Recognition of an acidic protein surface by an antibody Fv

An exposed acidic surface is hard to bind, because its carboxylates are well solvated and a partner must compensate for the water it displaces. The target here, a bacterial (R)-specific trans-2,3-enoyl acyl-CoA hydratase of the MaoC dehydratase family, presented such a surface beside a set of β-strands. All structures and binding effects described were predicted by computation, not measured in a laboratory.

Target sequence: MEELNGYYFEDLDEGMTDLFGKTVTEADIAAFSGVSGDTNPVHLNEDYASQTMFKGRIAHGMLSAGLISAVFGTKLPGPGCIYVSQNLRFKAPVKIGDTVIARVTVTKLVPEKGFVEFDTVCTVGDKKVLVGEATLMVPKRG

Starting antibody Fv: VH: QVQLVQSGAEVKKPGSSVKVSCKASGGFMSSGLAHWVRQAPGQGLEWIGRIIPFIGKANYNQKFKGRATITADKSTSTAYMELSSLRSEDTAVYYCARRGFTRKRRVEYWGQGTLVTVSS VL: QIQLTQSPSSLSASVGDRVTITCSASSSSRPRYWYQQKPGKAPKAWIYYATYLDSGVPSRFSGSGSGTDYTLTISSLQPEDFATYYCQQRYDGTRTFGGGTKVEIK

Residues are numbered sequentially along each chain, and those labelled heavy or light belong to the antibody. Each variant was made from the working design, the best obtained so far, and compared with it.

Variant 1. Heavy p.Arg103Gly was combined with light p.Arg30Thr and p.Arg32Leu. Heavy Arg103 had grazed target Asn5, Gly6 and Tyr7. Both light arginines had formed salt bridges with target Glu112, and light Arg32 had also rested on target Pro111. The variant was predicted to associate more readily than the starting antibody and became the working design. Heavy Gly103 made a backbone hydrogen bond to target Tyr7, light Thr30 met target Pro111, and light Leu32 had no stable partner. Elsewhere, heavy Gly32 and target Gly15 formed a hydrogen bond between their backbones. Closer backbone approach may have outweighed the lost salt bridges, although no single mutation could be credited.

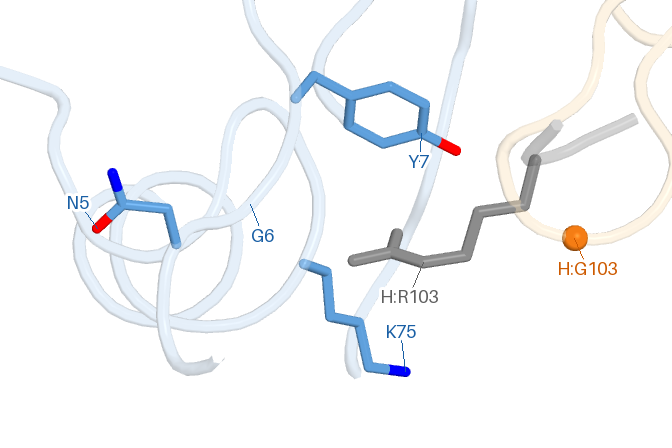
Heavy p.Arg103Gly is shown with the old side chain in gray, the new residue in orange, and target Asn5, Gly6, Tyr7 and Lys75 in blue. Only one of the repeated predictions is pictured each time, with dashes for its possible hydrogen bonds; the text follows the consensus of the predictions, so the two can differ.

Variant 2. Heavy p.Arg99Asn accompanied light p.Ser29Asn and p.Thr30Tyr. Heavy Arg99 had formed a salt bridge with target Asp13, light Ser29 had skimmed target Pro111 and Glu112, and light Thr30 had lain against that proline. The modelled interface was likely worse than that of the working design, which was retained. Heavy Asn99 hydrogen-bonded to target Asp13, and both light residues stayed near the proline. The antibody shifted, however, losing contacts with target Tyr7, Met16 and Thr17 while gaining others through heavy Arg105. Loss of the charge pair was one plausible cause.

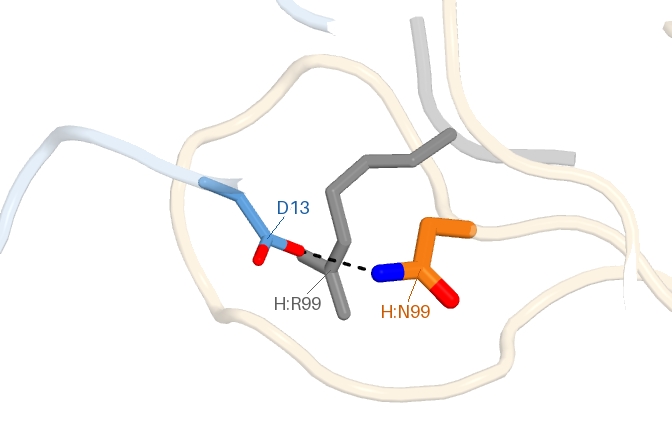
Heavy p.Arg99Asn is shown beside target Asp13.

Variant 3. Heavy p.Gly103Leu replaced the CDR-H3 glycine whose backbone had bonded to target Tyr7. Following this mutation, predicted binding was essentially unchanged, and glycine was kept. The leucine made no lasting target contact, suggesting that neither the hydrogen bond nor glycine's flexibility was essential.

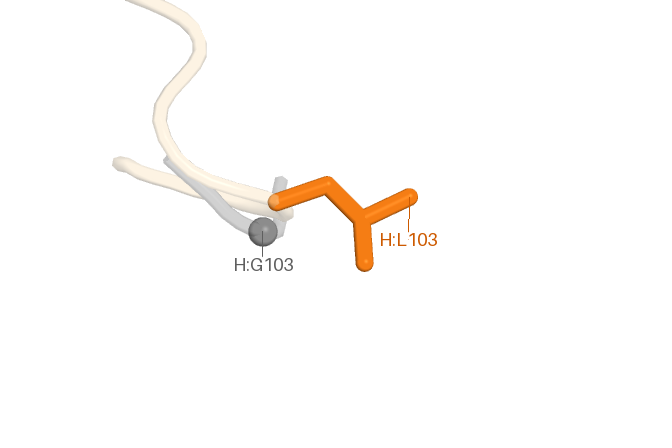
Heavy p.Gly103Leu is shown with no target residue near enough to draw.

Variant 4. Heavy p.Leu33Thr altered a CDR-H1 residue that had lain against target Glu14. Introduced into the working design, it was a predicted improvement for binding and was carried forward. Threonine kept that contact, while light Arg95 gained a salt bridge to the same glutamate and heavy Ile52 reached target Thr107. Hydrogen bonds to target Asn5 and Tyr7 were lost. A smaller, polar neighbor probably suited the carboxylate and left room for other partners.

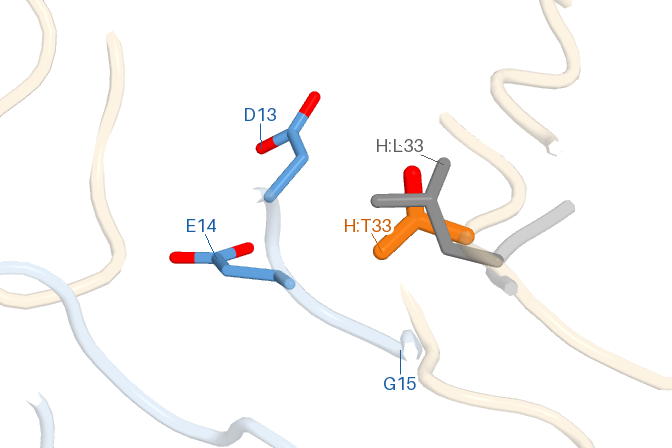
Heavy p.Leu33Thr is shown beside target Asp13, Glu14 and Gly15.

Variant 5. Heavy p.Thr33Leu was joined by light p.Pro31Leu and p.Arg90Ser. The original residues had contacted target Glu14, Pro111 and, marginally, Asp13, respectively. The variant was expected to associate less readily than the working design and was set aside. Heavy Leu33 still met target Glu14, light Leu31 only brushed target Glu10, and light Ser90 had no steady partner. Light Arg95 switched from target Glu14 to Asp13, and heavy Ile52 left target Thr107. Reversal of the preceding gain may have contributed, but the three effects could not be separated.

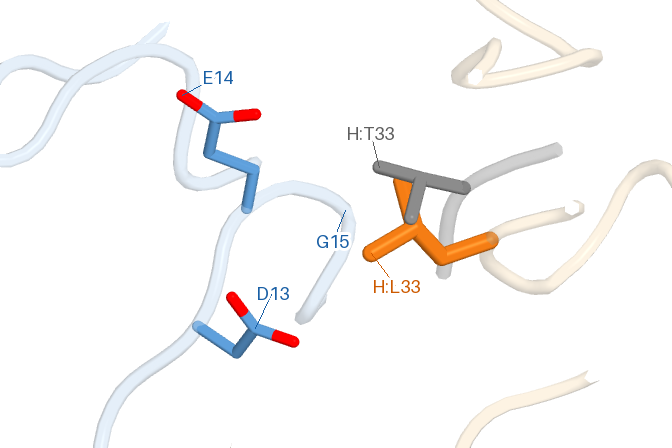
Heavy p.Thr33Leu is shown beside target Asp13, Glu14 and Gly15.

Variant 6. Heavy p.Ile52Val shortened a CDR-H2 side chain that had rested on target Thr107. The computed interface was far worse than that of the working design, so isoleucine stayed. Valine met target Gly15 instead, and light Arg95 again exchanged target Glu14 for Asp13. Hydrogen bonds to target Asn5 and Tyr7 returned without making up the loss. Isoleucine's extra carbon apparently mattered for seating the antibody against the strands.

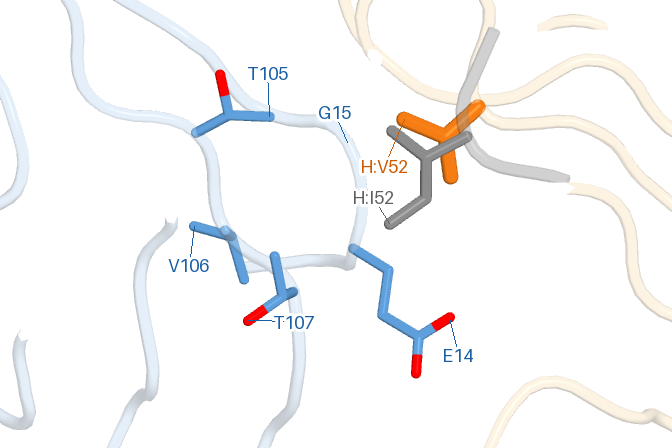
Heavy p.Ile52Val is shown with target Glu14, Gly15, Thr105, Val106 and Thr107.

Variant 7. Light p.Pro31Leu, this time alone, replaced the CDR-L1 proline that had touched target Pro111. Following the mutation, the complex showed improved predicted binding, and leucine was adopted. It spanned target Leu109 and Pro111, while light Arg90 gained a salt bridge to target Glu14. Fuller coverage of this hydrophobic patch was the likely benefit, one not realized alongside the other mutations of variant 5.

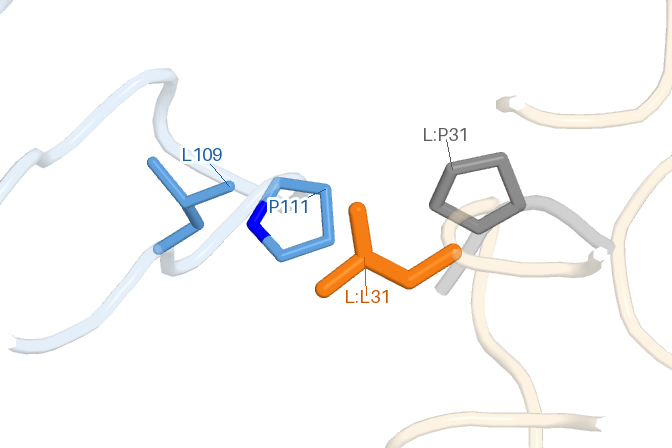
Light p.Pro31Leu is shown beside target Leu109 and Pro111.

Variant 8. Heavy p.Arg99Ala, p.Phe101Leu and p.Arg106Lys changed CDR-H3 together. Both arginines had formed salt bridges with target Asp13, heavy Arg106 had also bonded to the backbone of target Glu10, and the phenylalanine had covered target Asp13 and Met16. In this antibody, the combination was a large predicted setback and was not kept. Alanine lost contact, leucine retained only target Met16, and lysine engaged target Glu10, Asp11 and Leu12 without a salt bridge. Light Arg90 and Arg95 also lost their bridges to target Glu14. Disruption of the charge network around both carboxylates probably accounted for much of the decline.

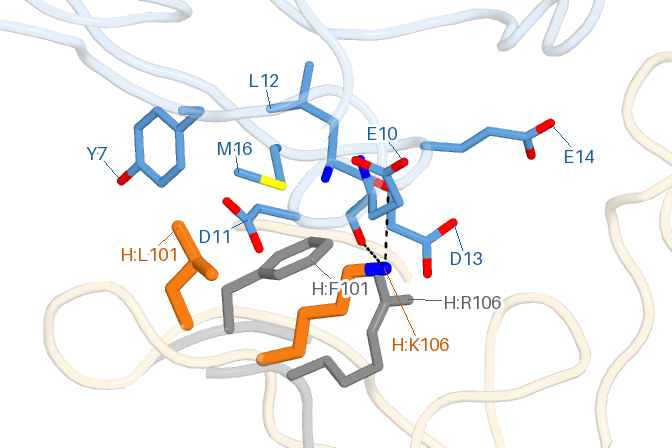
Heavy p.Arg106Lys and p.Phe101Leu are shown with target Tyr7, Glu10 through Glu14, and Met16.

Variant 9. Heavy p.Thr33Arg replaced the threonine lying against target Glu14. The variant was predicted to associate less readily than the working design, and threonine remained. Arginine preserved the contact and added a salt bridge to target Asp13, but heavy Ile52 left target Thr107, and heavy Lys104 approached the like-charged target Arg141. As with leucine at this position, bulk seemed to disturb the neighboring fit, despite the complementary charge.

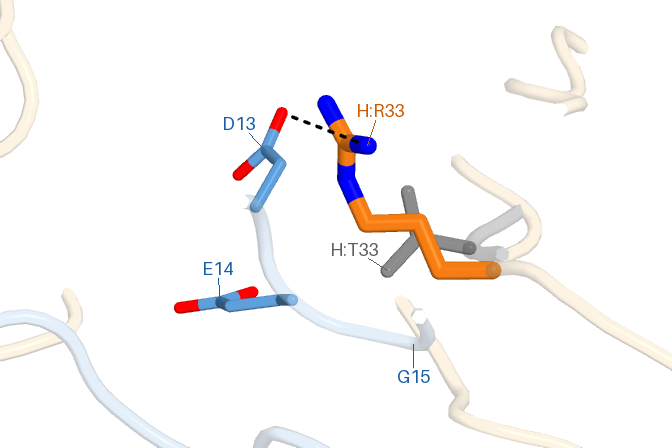
Heavy p.Thr33Arg is shown beside target Asp13, Glu14 and Gly15.

Variant 10. Heavy p.Phe54Val removed a CDR-H2 aromatic ring that had leaned on target Arg103. The modelled interface was likely better than that of the working design, and the mutation was retained. Valine contacted both target Arg103 and Thr105. Its compact, branched shape may have fitted the strand surface more closely than the ring had.

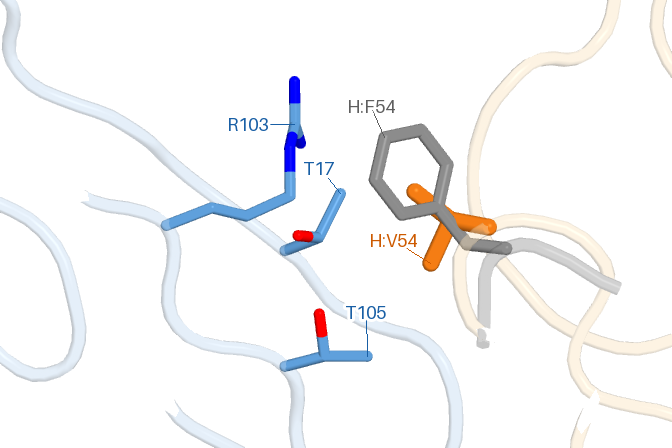
Heavy p.Phe54Val is shown with target Thr17, Arg103 and Thr105.

Variant 11. Light p.Thr30Glu, p.Arg90Leu and p.Arg95Tyr were made together. The threonine had grazed target Pro111, both arginines had paired with target Glu14, and light Arg90 had also paired with target Asp13. After these mutations, computed binding was about the same, and the working design stood. The new glutamate remained peripheral, while leucine and tyrosine lay against target Glu14, the tyrosine adding a hydrogen bond. These contacts may have offset the lost salt bridges.

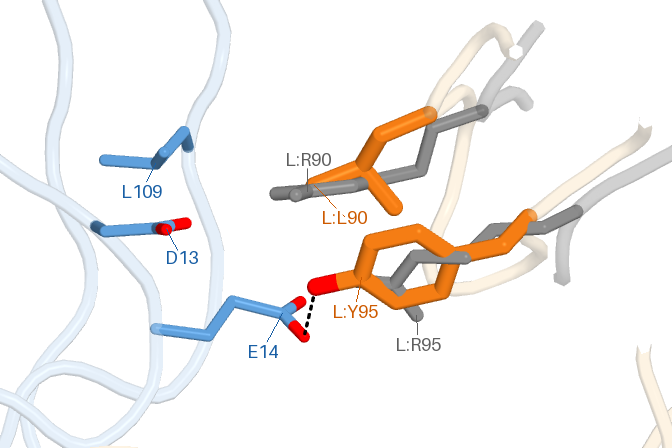
Light p.Arg90Leu and p.Arg95Tyr are shown with target Asp13, Glu14 and Leu109.

Variant 12. Light p.Gly93Ser altered a CDR-L3 residue with no persistent target contact. Introduced here, it was predicted to be roughly neutral for binding and was not adopted. Serine found no partner either, consistent with a position outside the interface.

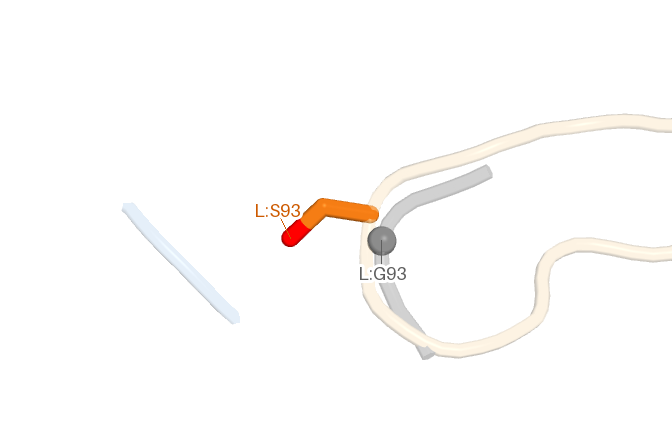
Light p.Gly93Ser is shown with no target residue near enough to draw.

Variant 13. Heavy p.Ile52Gln replaced the isoleucine that by then lay across target Gly15 and Thr107. The variant was expected to associate far less readily than the working design and was discarded. Glutamine contacted target Glu14 and Gly15, hydrogen-bonding to the latter's backbone, but missed target Thr107. Heavy Val54 lost target Arg103, heavy Lys104 its bond to target Gly6, and light Arg95 its salt bridge. Together with the valine result, this suggested a need for both the reach and the nonpolar shape of isoleucine.

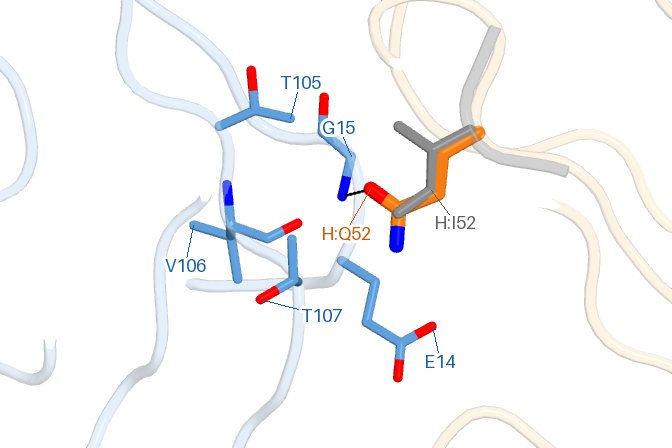
Heavy p.Ile52Gln is shown with target Glu14, Gly15, Thr105, Val106 and Thr107.

Variant 14. Heavy p.Arg50Pro replaced a CDR-H2 arginine that had formed a salt bridge with target Glu14. The predicted interface was likely worse than that of the working design, so arginine was kept. Proline made no stable target contact. The missing charge pair was the simplest explanation, although proline might also have strained the backbone.

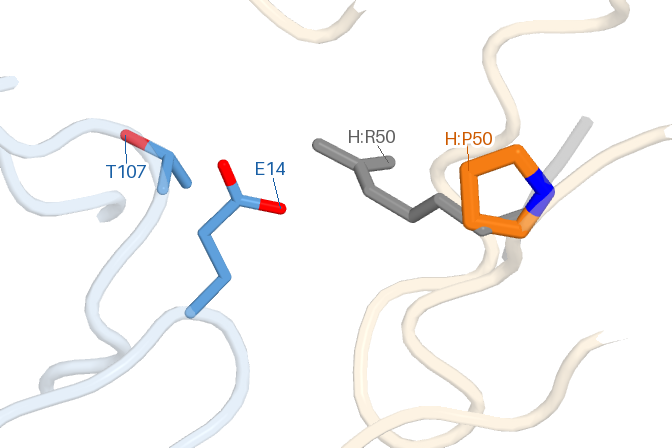
Heavy p.Arg50Pro is shown with target Glu14 and Thr107.

Variant 15. Heavy p.Phe101Pro removed the CDR-H3 ring that had covered target Asp13 and Met16. Following this mutation, the complex showed impaired predicted binding, and phenylalanine stayed. Proline only brushed the methionine and was probably too short to replace the ring's packing. A new contact between light Tyr49 and target Phe9 did not compensate.

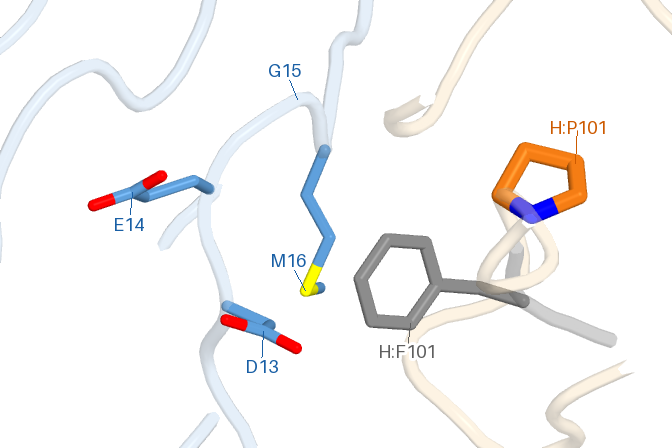
Heavy p.Phe101Pro is shown with target Asp13, Glu14, Gly15 and Met16.

The best design overall was variant 10, which carried heavy p.Leu33Thr, p.Phe54Val and p.Arg103Gly with light p.Arg30Thr, p.Pro31Leu and p.Arg32Leu. Its interface was modelled with confidence, and its predicted binding was far better than that of the starting antibody.

Final design: VH: QVQLVQSGAEVKKPGSSVKVSCKASGGFMSSGTAHWVRQAPGQGLEWIGRIIPVIGKANYNQKFKGRATITADKSTSTAYMELSSLRSEDTAVYYCARRGFTGKRRVEYWGQGTLVTVSS VL: QIQLTQSPSSLSASVGDRVTITCSASSSSTLLYWYQQKPGKAPKAWIYYATYLDSGVPSRFSGSGSGTDYTLTISSLQPEDFATYYCQQRYDGTRTFGGGTKVEIK

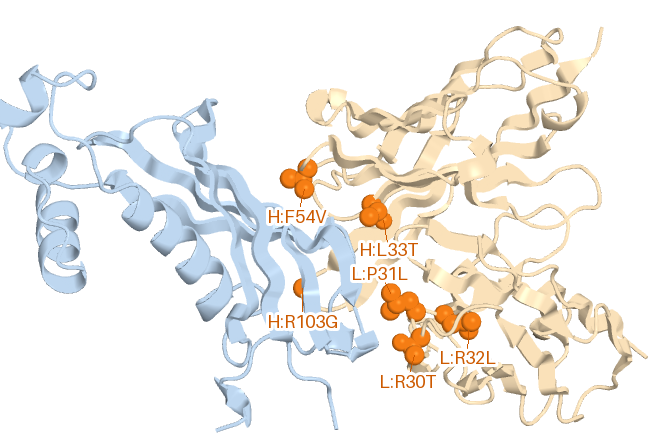
The whole final complex is shown with the target in pale blue, the antibody in pale orange, and side chains that differ from the start as orange spheres.

The predictions favored a binder that surrounded the target's central carboxylates with positive charge: heavy Arg99 and Arg106 at target Asp13, and heavy Arg50 at target Glu14. Light Arg90 and Arg95 joined this network, although a variant bearing leucine and tyrosine there did about as well. Beside target Glu14, a small polar threonine was preferred at heavy position 33.

Around this center, the predictions favored well-fitted nonpolar side chains: heavy Ile52 on target Gly15 and Thr107, heavy Val54 on target Arg103 and Thr105, heavy Phe101 on target Asp13 and Met16, and light Leu31 on target Leu109 and Pro111. They disfavored bulk at heavy position 33, a shorter or polar residue at heavy position 52, proline at heavy positions 50 and 101, and combinations that stripped the heavy-chain arginines from target Asp13. The peripheral salt bridges to target Glu112 appeared dispensable, and an added salt bridge or hydrogen bond brought no predicted gain when the packing on target Thr107 was lost.